Client: The site on this bacterial flavoprotein includes a glycine within a helix, a spot with no side chain. The target sequence is: MKQRSLVVLGISGSLREQSSNTRLLSFIGGMMPAGIEFRMYQGLASLPHFSPDLDGDEDPWHEAVREWREELRAANAVVICTPEYARGVPGTLKNALDWIVSSGEFMNMPTAVVSASPHPDGGAIALQSLILTLKMMTAAIPDEASLAVPFVSKMIGADGSVTDTNTLSSLLNLVRALSQAIPEK

My starting minibinder is: MSEEEREEAMRERFRKMRPPILRLLEKLAEKGDDEEVKRLIEEVKNSDSGEVFERALEYLFRVLK

Folding the sequences together gives this model.
């Protein structure tokens, strides 16, 4: 008889079907240790545009926001993998985070953050912006749980696997640090 | 999800991740005489077992810092 699994929720900041960030996130999910179930959040494109005037209403048009908050409440940790669009995170990802500021599901949430970009800096500016947003919401980001992945098209092979051993080592350290940050039941 | 479904999902993940895991284990084996890493390399090459995958990941989690 098996005890209830811990859940890590993966969030890709890209809506693109062939996104390197989504493929990288799936690869990270495959590295989760025994006892951890990895789930990918599927609702990013469905969230309404955030406005403070809409926050706190309980009418039915908020169903996507309720589902988003419920996914976070069911999760024991989060991994976010994002491209850099225009020196920031994608608008869709920021919108999702905006909906969580008042409800607080990121408070003390063990969170790992990855940016991945074809450019030499790996999306470092988006990564730092994401970290600032998450820290404002009091997410728990372990020291080794943030990573910028440069030259991402060269780092991911045709089968979707990470081919660079330094990148693989960094991602394994990120998963270890995240896993260790999950409170024991 | 049933235990059988979890085991099959893990085997599928292992098949996909075998090449990069092997590459990393082989790089670590070049640096020392760790008999555990040498045994893991052979098991990873020759098995689709989820238990082998878990042992390889546990080894890597322990030795990478």
């Amino acid at each position: 008889m098996k005890q209830r699994s811990l859940v890590v929720l993966g969030i890709s900041g890209s809506l693109r079907e062939q996104s390197s960030n989504t493929r990288l996130l799936s690869f990270i999910g495959g590295m989760m240790p025994a006892g951890i179930e990895f789930r990918m959040y599927q609702g990013l494109a469905s969230l309404p545009h955030f406005s403070p005037d809409l926050d706190g209403d309980e009418d039915p048009w908020h169903e996507a926001v309720r589902e988003w908050r419920e996914e976070l409440r069911a999760a024991n940790a989060v991994v976010i993998c994002t491209p850099e669009y225009a020196r920031g995170v994608p608008g869709t990802l920021k919108n999702a985070l905006d909906w969580i500021v008042s409800s607080g599901e990121f408070m003390n949430m063990p969170t790992a953050v990855v940016s991945a970009s074809p450019h030499p800096d790996g999306g470092a500016i988006a990564l730092q912006s994401l970290i600032l947003t998450l820290k404002m919401m009091t997410a728990a980001i372990p020291d080794e749980a943030s990573l910028a992945v440069p030259f991402v098209s060269k780092m991911i092979g045709a089968d979707g696997s990470v081919t660079d051993t330094n990148t693989l080592s960094s991602l394994l350290n990120l998963v270890r640090a995240l896993s260790q940050a999950i409170p024991e039941k | 999800m049933s235990e059988e479904e979890r085991e099959e999902a893990m085997r599928e993940r292992f098949r996909k991740m075998r090449p990069p895991i092997l590459r990393l284990l082989e790089k670590l084996a070049e640096k020392g005489d760790d008999e555990e890493v040498k045994r893991l390399i052979e098991e990873v090459k020759n098995s689709d077992s989820g238990e082998v995958f878990e042992r390889a990941l546990e080894y890597l989690f322990r030795v990478l810092k």

How do they meet?

Consultant: The binder's first and third helices cover that glycine, Gly30, and a largely nonpolar target patch including Phe27, Met31, Pro33, Leu168 and Leu172. All structures here are computer models, and the binding effects are predicted from them, not measured.

Client: What about phenylalanine in place of the binder's Leu60, which rests on the target's Leu172?

Consultant: Predicted binding is stronger, and this variant becomes the running best. The ring also lies against Leu172, probably covering it more fully.

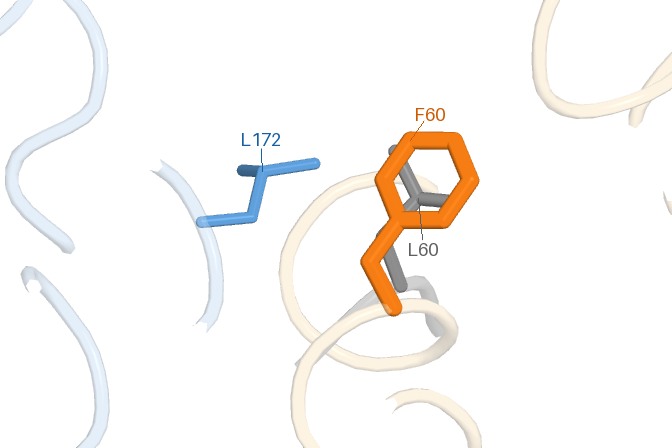
Phenylalanine (orange) in place of Leu60 (gray), with the target's Leu172 (blue). These views use one predicted model apiece and draw its polar contacts as dashes; some don't hold up in repeat predictions, and the text doesn't count them.

Client: And glutamine in place of that Phe60, over the same leucine?

Consultant: Predicted affinity falls sharply, so Phe60 stays. No reliable bound arrangement emerges; a polar amide presumably suits this greasy surface poorly.

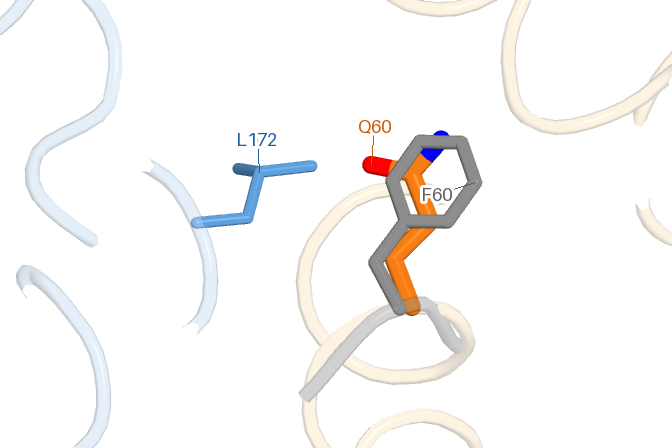
Glutamine in place of Phe60, with the target's Leu172.

Client: The binder's Phe61 touches the target's Pro33, Val175 and Arg176. What does tyrosine in its place do?

Consultant: Predicted binding is reduced. Tyrosine hydrogen-bonds to the target's Met31 backbone and keeps Pro33 and Arg176, but loses Val175. The bond may not repay the cost of burying a hydroxyl and disturbing the packing.

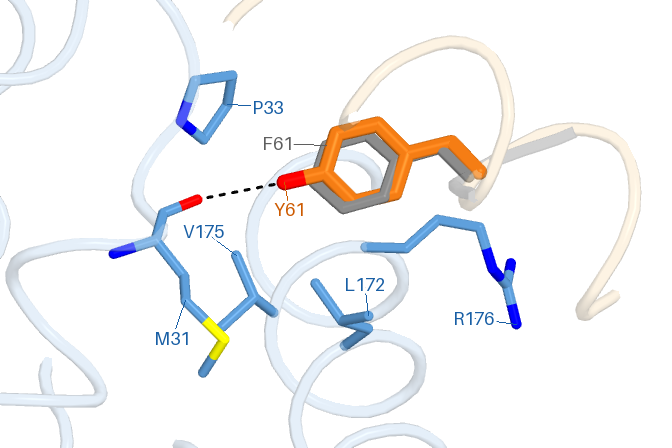
Tyrosine in place of Phe61, with the target's Met31, Pro33, Val175 and Arg176.

Client: How about tryptophan in place of Leu64, which sits in the binder's tail against the target's Ser169 and Leu172?

Consultant: Predicted binding is far weaker. The binder cannot be placed with confidence, perhaps because the double ring is too bulky here.

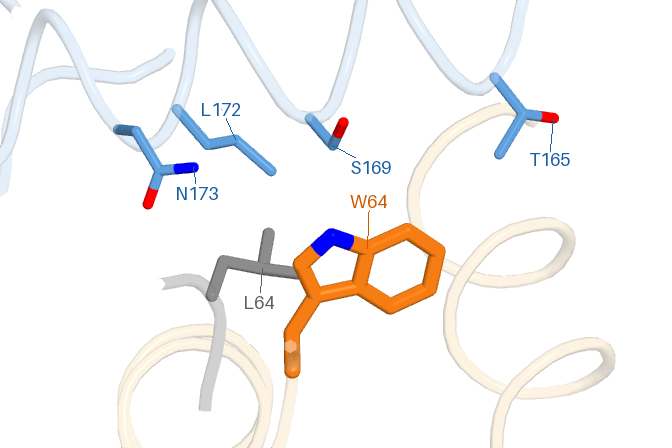
Tryptophan in place of Leu64, with the target's Ser169 and Leu172.

Client: In the binder's first helix, Leu24 meets the target's Leu168. What happens with asparagine in its place?

Consultant: That is predicted to destabilize the complex greatly. There is no trustworthy structure to inspect, but a short polar group likely gives up the hydrophobic contact between the leucines.

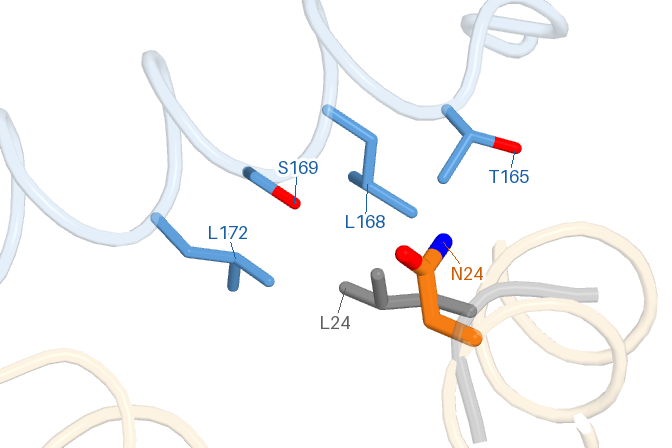
Asparagine in place of Leu24, with the target's Leu168 and its neighbors.

Client: And phenylalanine in place of Leu24, at that same contact?

Consultant: Predicted affinity falls steeply, so Leu24 remains. The ring reaches the target's Thr165, Leu168, Ser169 and Leu172, while the binder's Leu64 loses Ser169. Touching more residues may mean crowding here, so size seems to matter alongside hydrophobicity.

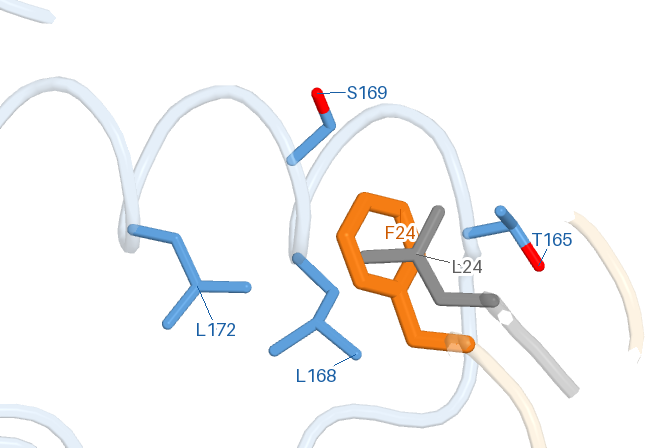
Phenylalanine in place of Leu24, with the target's Thr165, Leu168, Ser169 and Leu172.

Client: Phe53, in the binder's third helix, only grazes the target's Gly30. What about tyrosine in its place?

Consultant: Predicted binding is much stronger, and Tyr53 joins Phe60 in the running best. The added hydroxyl hydrogen-bonds to the Gly30 backbone, plausibly accessible because glycine has no side chain to shield it.

Elsewhere, the binder's Met1 gains a backbone-to-backbone hydrogen bond with the target's Gln3, and its Arg6 and Met10 settle against the target's Ala34 and Pro33, respectively. The binder's Arg13 gives up its own bond to Gly30. Tyrosine may therefore help seat the whole binder.

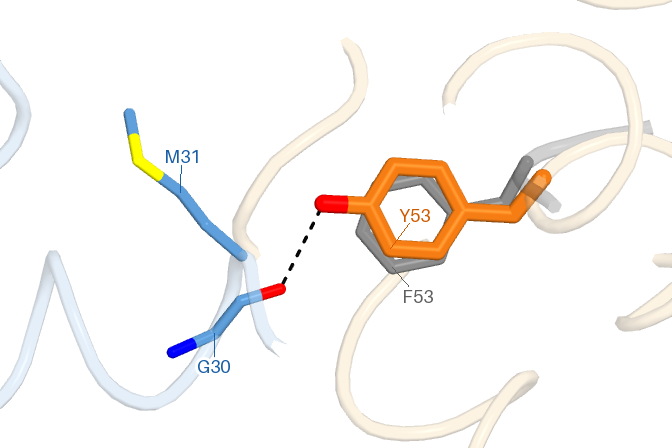
Tyrosine in place of Phe53, with the target's Gly30 and Met31.

Client: What of serine in place of Pro20, a first-helix residue lying against the target's Phe27?

Consultant: Predicted binding is essentially unchanged, and Pro20 stays. Serine keeps Phe27, touches the target's Leu168 and hydrogen-bonds to its Val162 backbone. Those gains may merely offset the cost of taking water away from the hydroxyl.

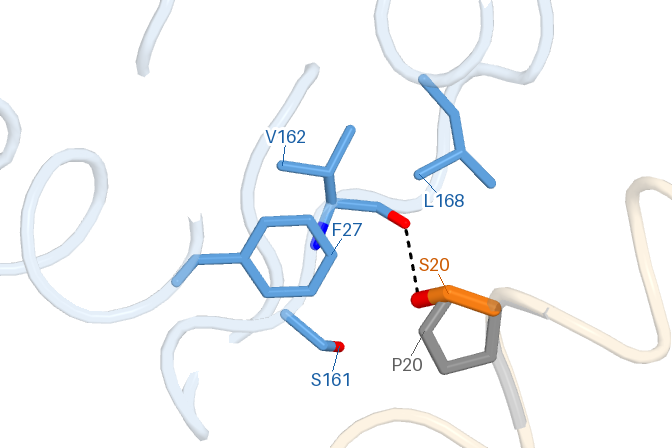
Serine in place of Pro20, with the target's Phe27, Val162 and Leu168.

Client: The binder's Arg13 lies on the target's Gly30 and Met32 and hydrogen-bonds to the backbone of Met32, Pro33 and Ile36. How does asparagine fare in its place?

Consultant: The mutation is predicted to be harmful. Only the Gly30 contact survives, and the binder's Met10 loses Pro33. Asparagine is probably too short to reach the backbone oxygens that arginine bridges.

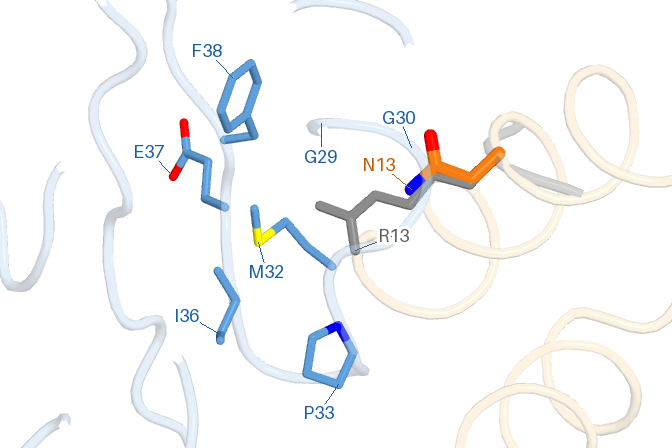
Asparagine in place of Arg13, with the target's Gly30, Met32, Pro33 and Ile36.

Client: And methionine in place of Glu58, a third-helix residue with no consistent target contact?

Consultant: It is predicted to be harmless but no real gain, so Glu58 stays. Methionine just brushes the target's Pro33, and small contact changes elsewhere go both ways. The position seems peripheral.

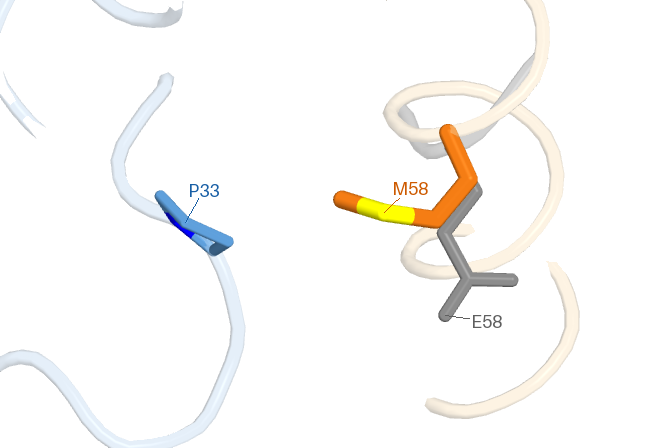
Methionine in place of Glu58, with the target's Pro33.

Client: The binder's terminal Lys65 hardly reaches the target's Asn173. What about arginine in its place?

Consultant: Predicted affinity holds about level, and the running best keeps lysine. Arginine leans on the target's Arg176, but repulsion between their positive charges may cancel the benefit.

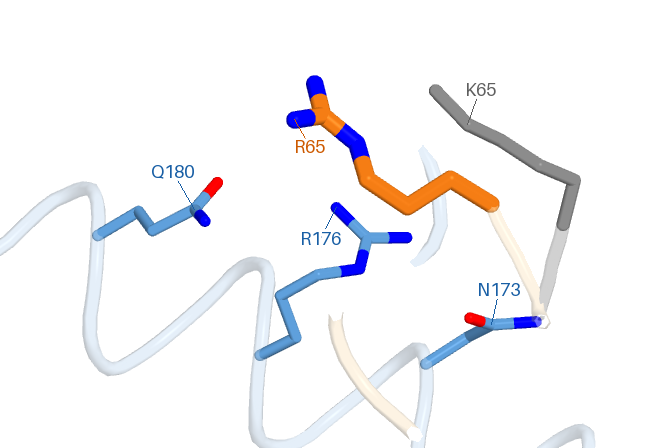
Arginine in place of Lys65, with the target's Asn173 and Arg176.

Client: What follows from valine in place of Met17, which spans the target's Phe27, Gly30 and Met31 from the first helix?

Consultant: Predicted binding is weaker. Valine retains Phe27 and Gly30 but misses Met31, and the binder's Arg23 leaves the target's Thr165. Methionine's long, flexible chain likely fills space that a short, branched one cannot.

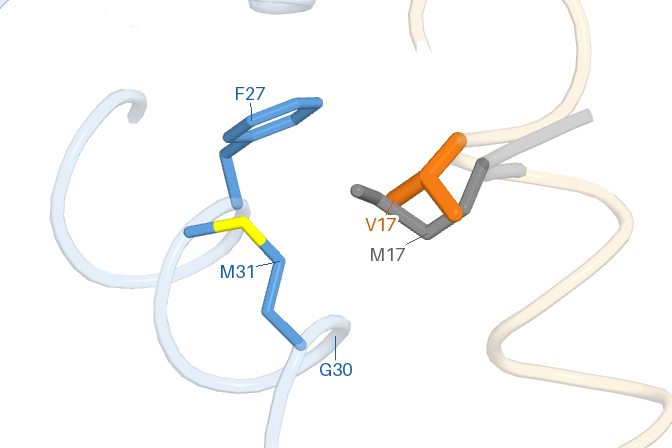
Valine in place of Met17, with the target's Phe27, Gly30 and Met31.

Client: The binder's Glu54 rests against the target's Ala34. Does aspartate in its place matter?

Consultant: Predicted binding is greatly reduced. Aspartate scarcely reaches Ala34, and the Met1, Arg6 and Met10 contacts that the binder gained with Tyr53 disappear. The charge is the same, so length is the likely issue.

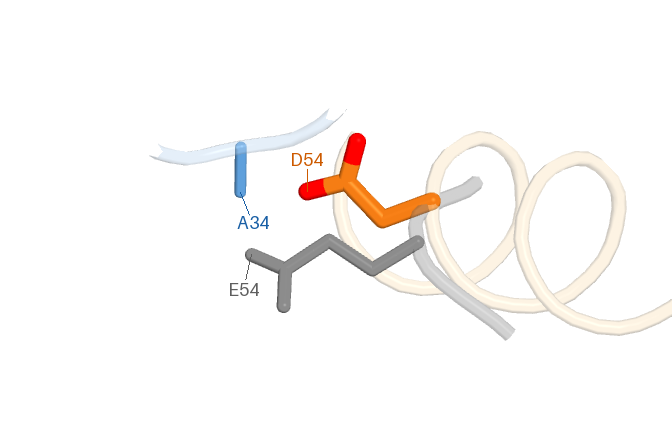
Aspartate in place of Glu54, with the target's Ala34.

Client: How about arginine in place of Met10, which covers the target's Pro33 and Ala34 from the first helix?

Consultant: This is predicted to be very harmful. Arginine finds no lasting partner, and the binder's Met1, Arg6 and Arg13 lose contacts, although its Leu24 and Leu57 gain some. A charged group probably fits this nonpolar stretch of loop badly.

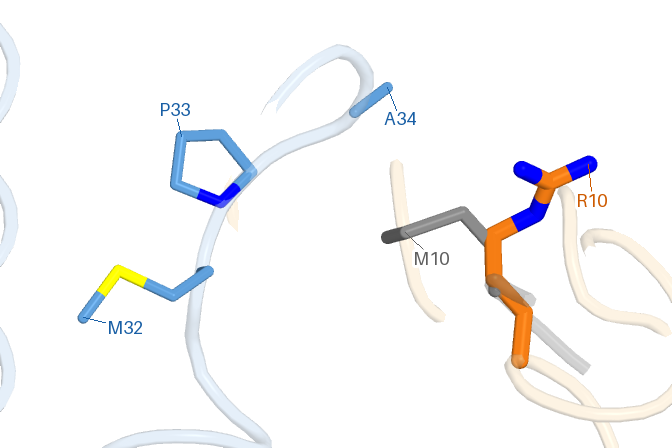
Arginine in place of Met10, with the target's Met32, Pro33 and Ala34.

Client: The binder's Leu57 now lightly touches the target's Met31, Met32, Pro33 and Leu172. What about isoleucine in its place?

Consultant: Predicted affinity falls a long way. Isoleucine skims only Met31 and Leu172. The binder's Phe61 picks up the target's Val175, but the binder's Met1, Arg6 and Met10 lose contacts. Branching next to the backbone may shift the helices, though such faint local contacts hardly explain the size of the drop.

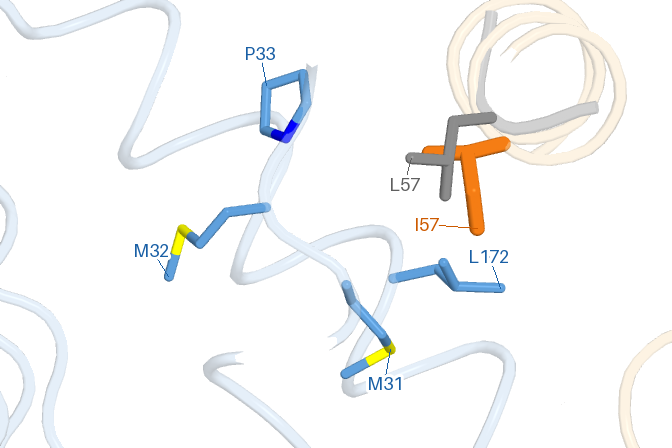
Isoleucine in place of Leu57, with the target's Met31, Met32, Pro33 and Leu172.

Client: And histidine in place of Tyr53, which hydrogen-bonds to the target's Gly30 backbone?

Consultant: Predicted binding is much weaker. Histidine still makes that bond, and the binder's Glu54 adds one to the target's Ala34 backbone, yet the same contacts near the binder's N-terminus vanish. Since phenylalanine also trails tyrosine, the position seems to need both a hydrogen bond and tyrosine's reach.

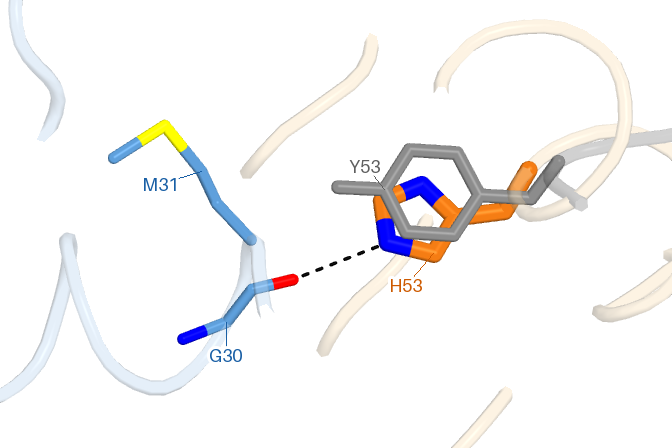
Histidine in place of Tyr53, with the target's Gly30 and Met31.

Client: What about asparagine in place of Leu64, over the target's Ser169 and Leu172?

Consultant: It is predicted to destabilize the complex severely. Asparagine leaves both and only grazes the target's Asn173. The binder's N-terminal contacts go too, despite new ones from its Arg23 and Phe60. Taken with the tryptophan variant, this suggests a need for a medium-sized nonpolar side chain.

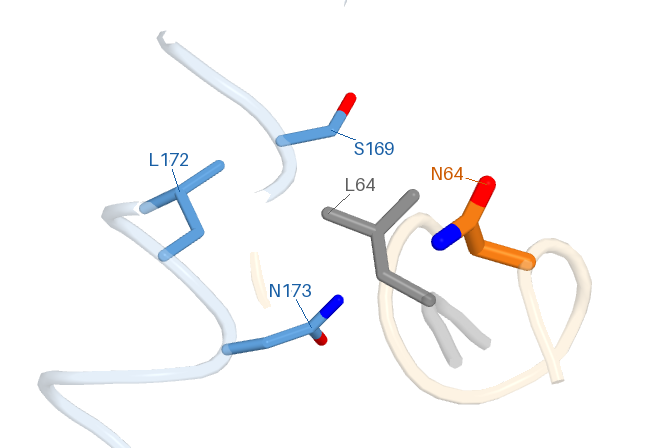
Asparagine in place of Leu64, with the target's Ser169, Leu172 and Asn173.

Client: Which design comes out best overall?

Consultant: The one with phenylalanine in place of Leu60 and tyrosine in place of Phe53. Its predicted binding is far stronger than the starting design's, and its interface is modelled with confidence. Its sequence is: MSEEEREEAMRERFRKMRPPILRLLEKLAEKGDDEEVKRLIEEVKNSDSGEVYERALEYFFRVLK

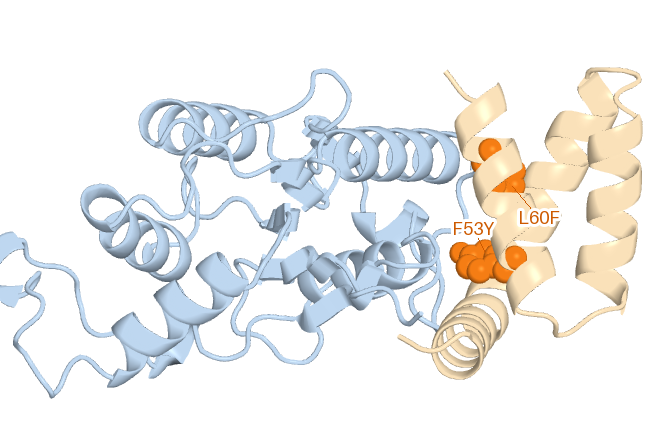
The final complex, with the target pale blue, the binder pale orange, and the binder's Tyr53 and Phe60 as orange spheres.

Client: So what does this target want from a binder?

Consultant: The predictions favor closely fitted nonpolar packing beside hydrogen bonds to the target's backbone. On the binder, Tyr53 and Arg13 supply those bonds, reaching the target's Gly30 and the stretch after it. The binder's Met10 and Met17 offer long nonpolar chains nearby, and Glu54 offers length. Against the target helix bearing Leu168 and Leu172, the predictions favor phenylalanine at binder positions 60 and 61 and leucine at 24, 57 and 64.

They disfavor polar groups at 10, 24, 60, 61 and 64, bulky rings at 24 and 64, shorter side chains at 13, 17, 53 and 54, and isoleucine at 57. Extra contacts at 20, 58 and 65 bring no clear predicted gain.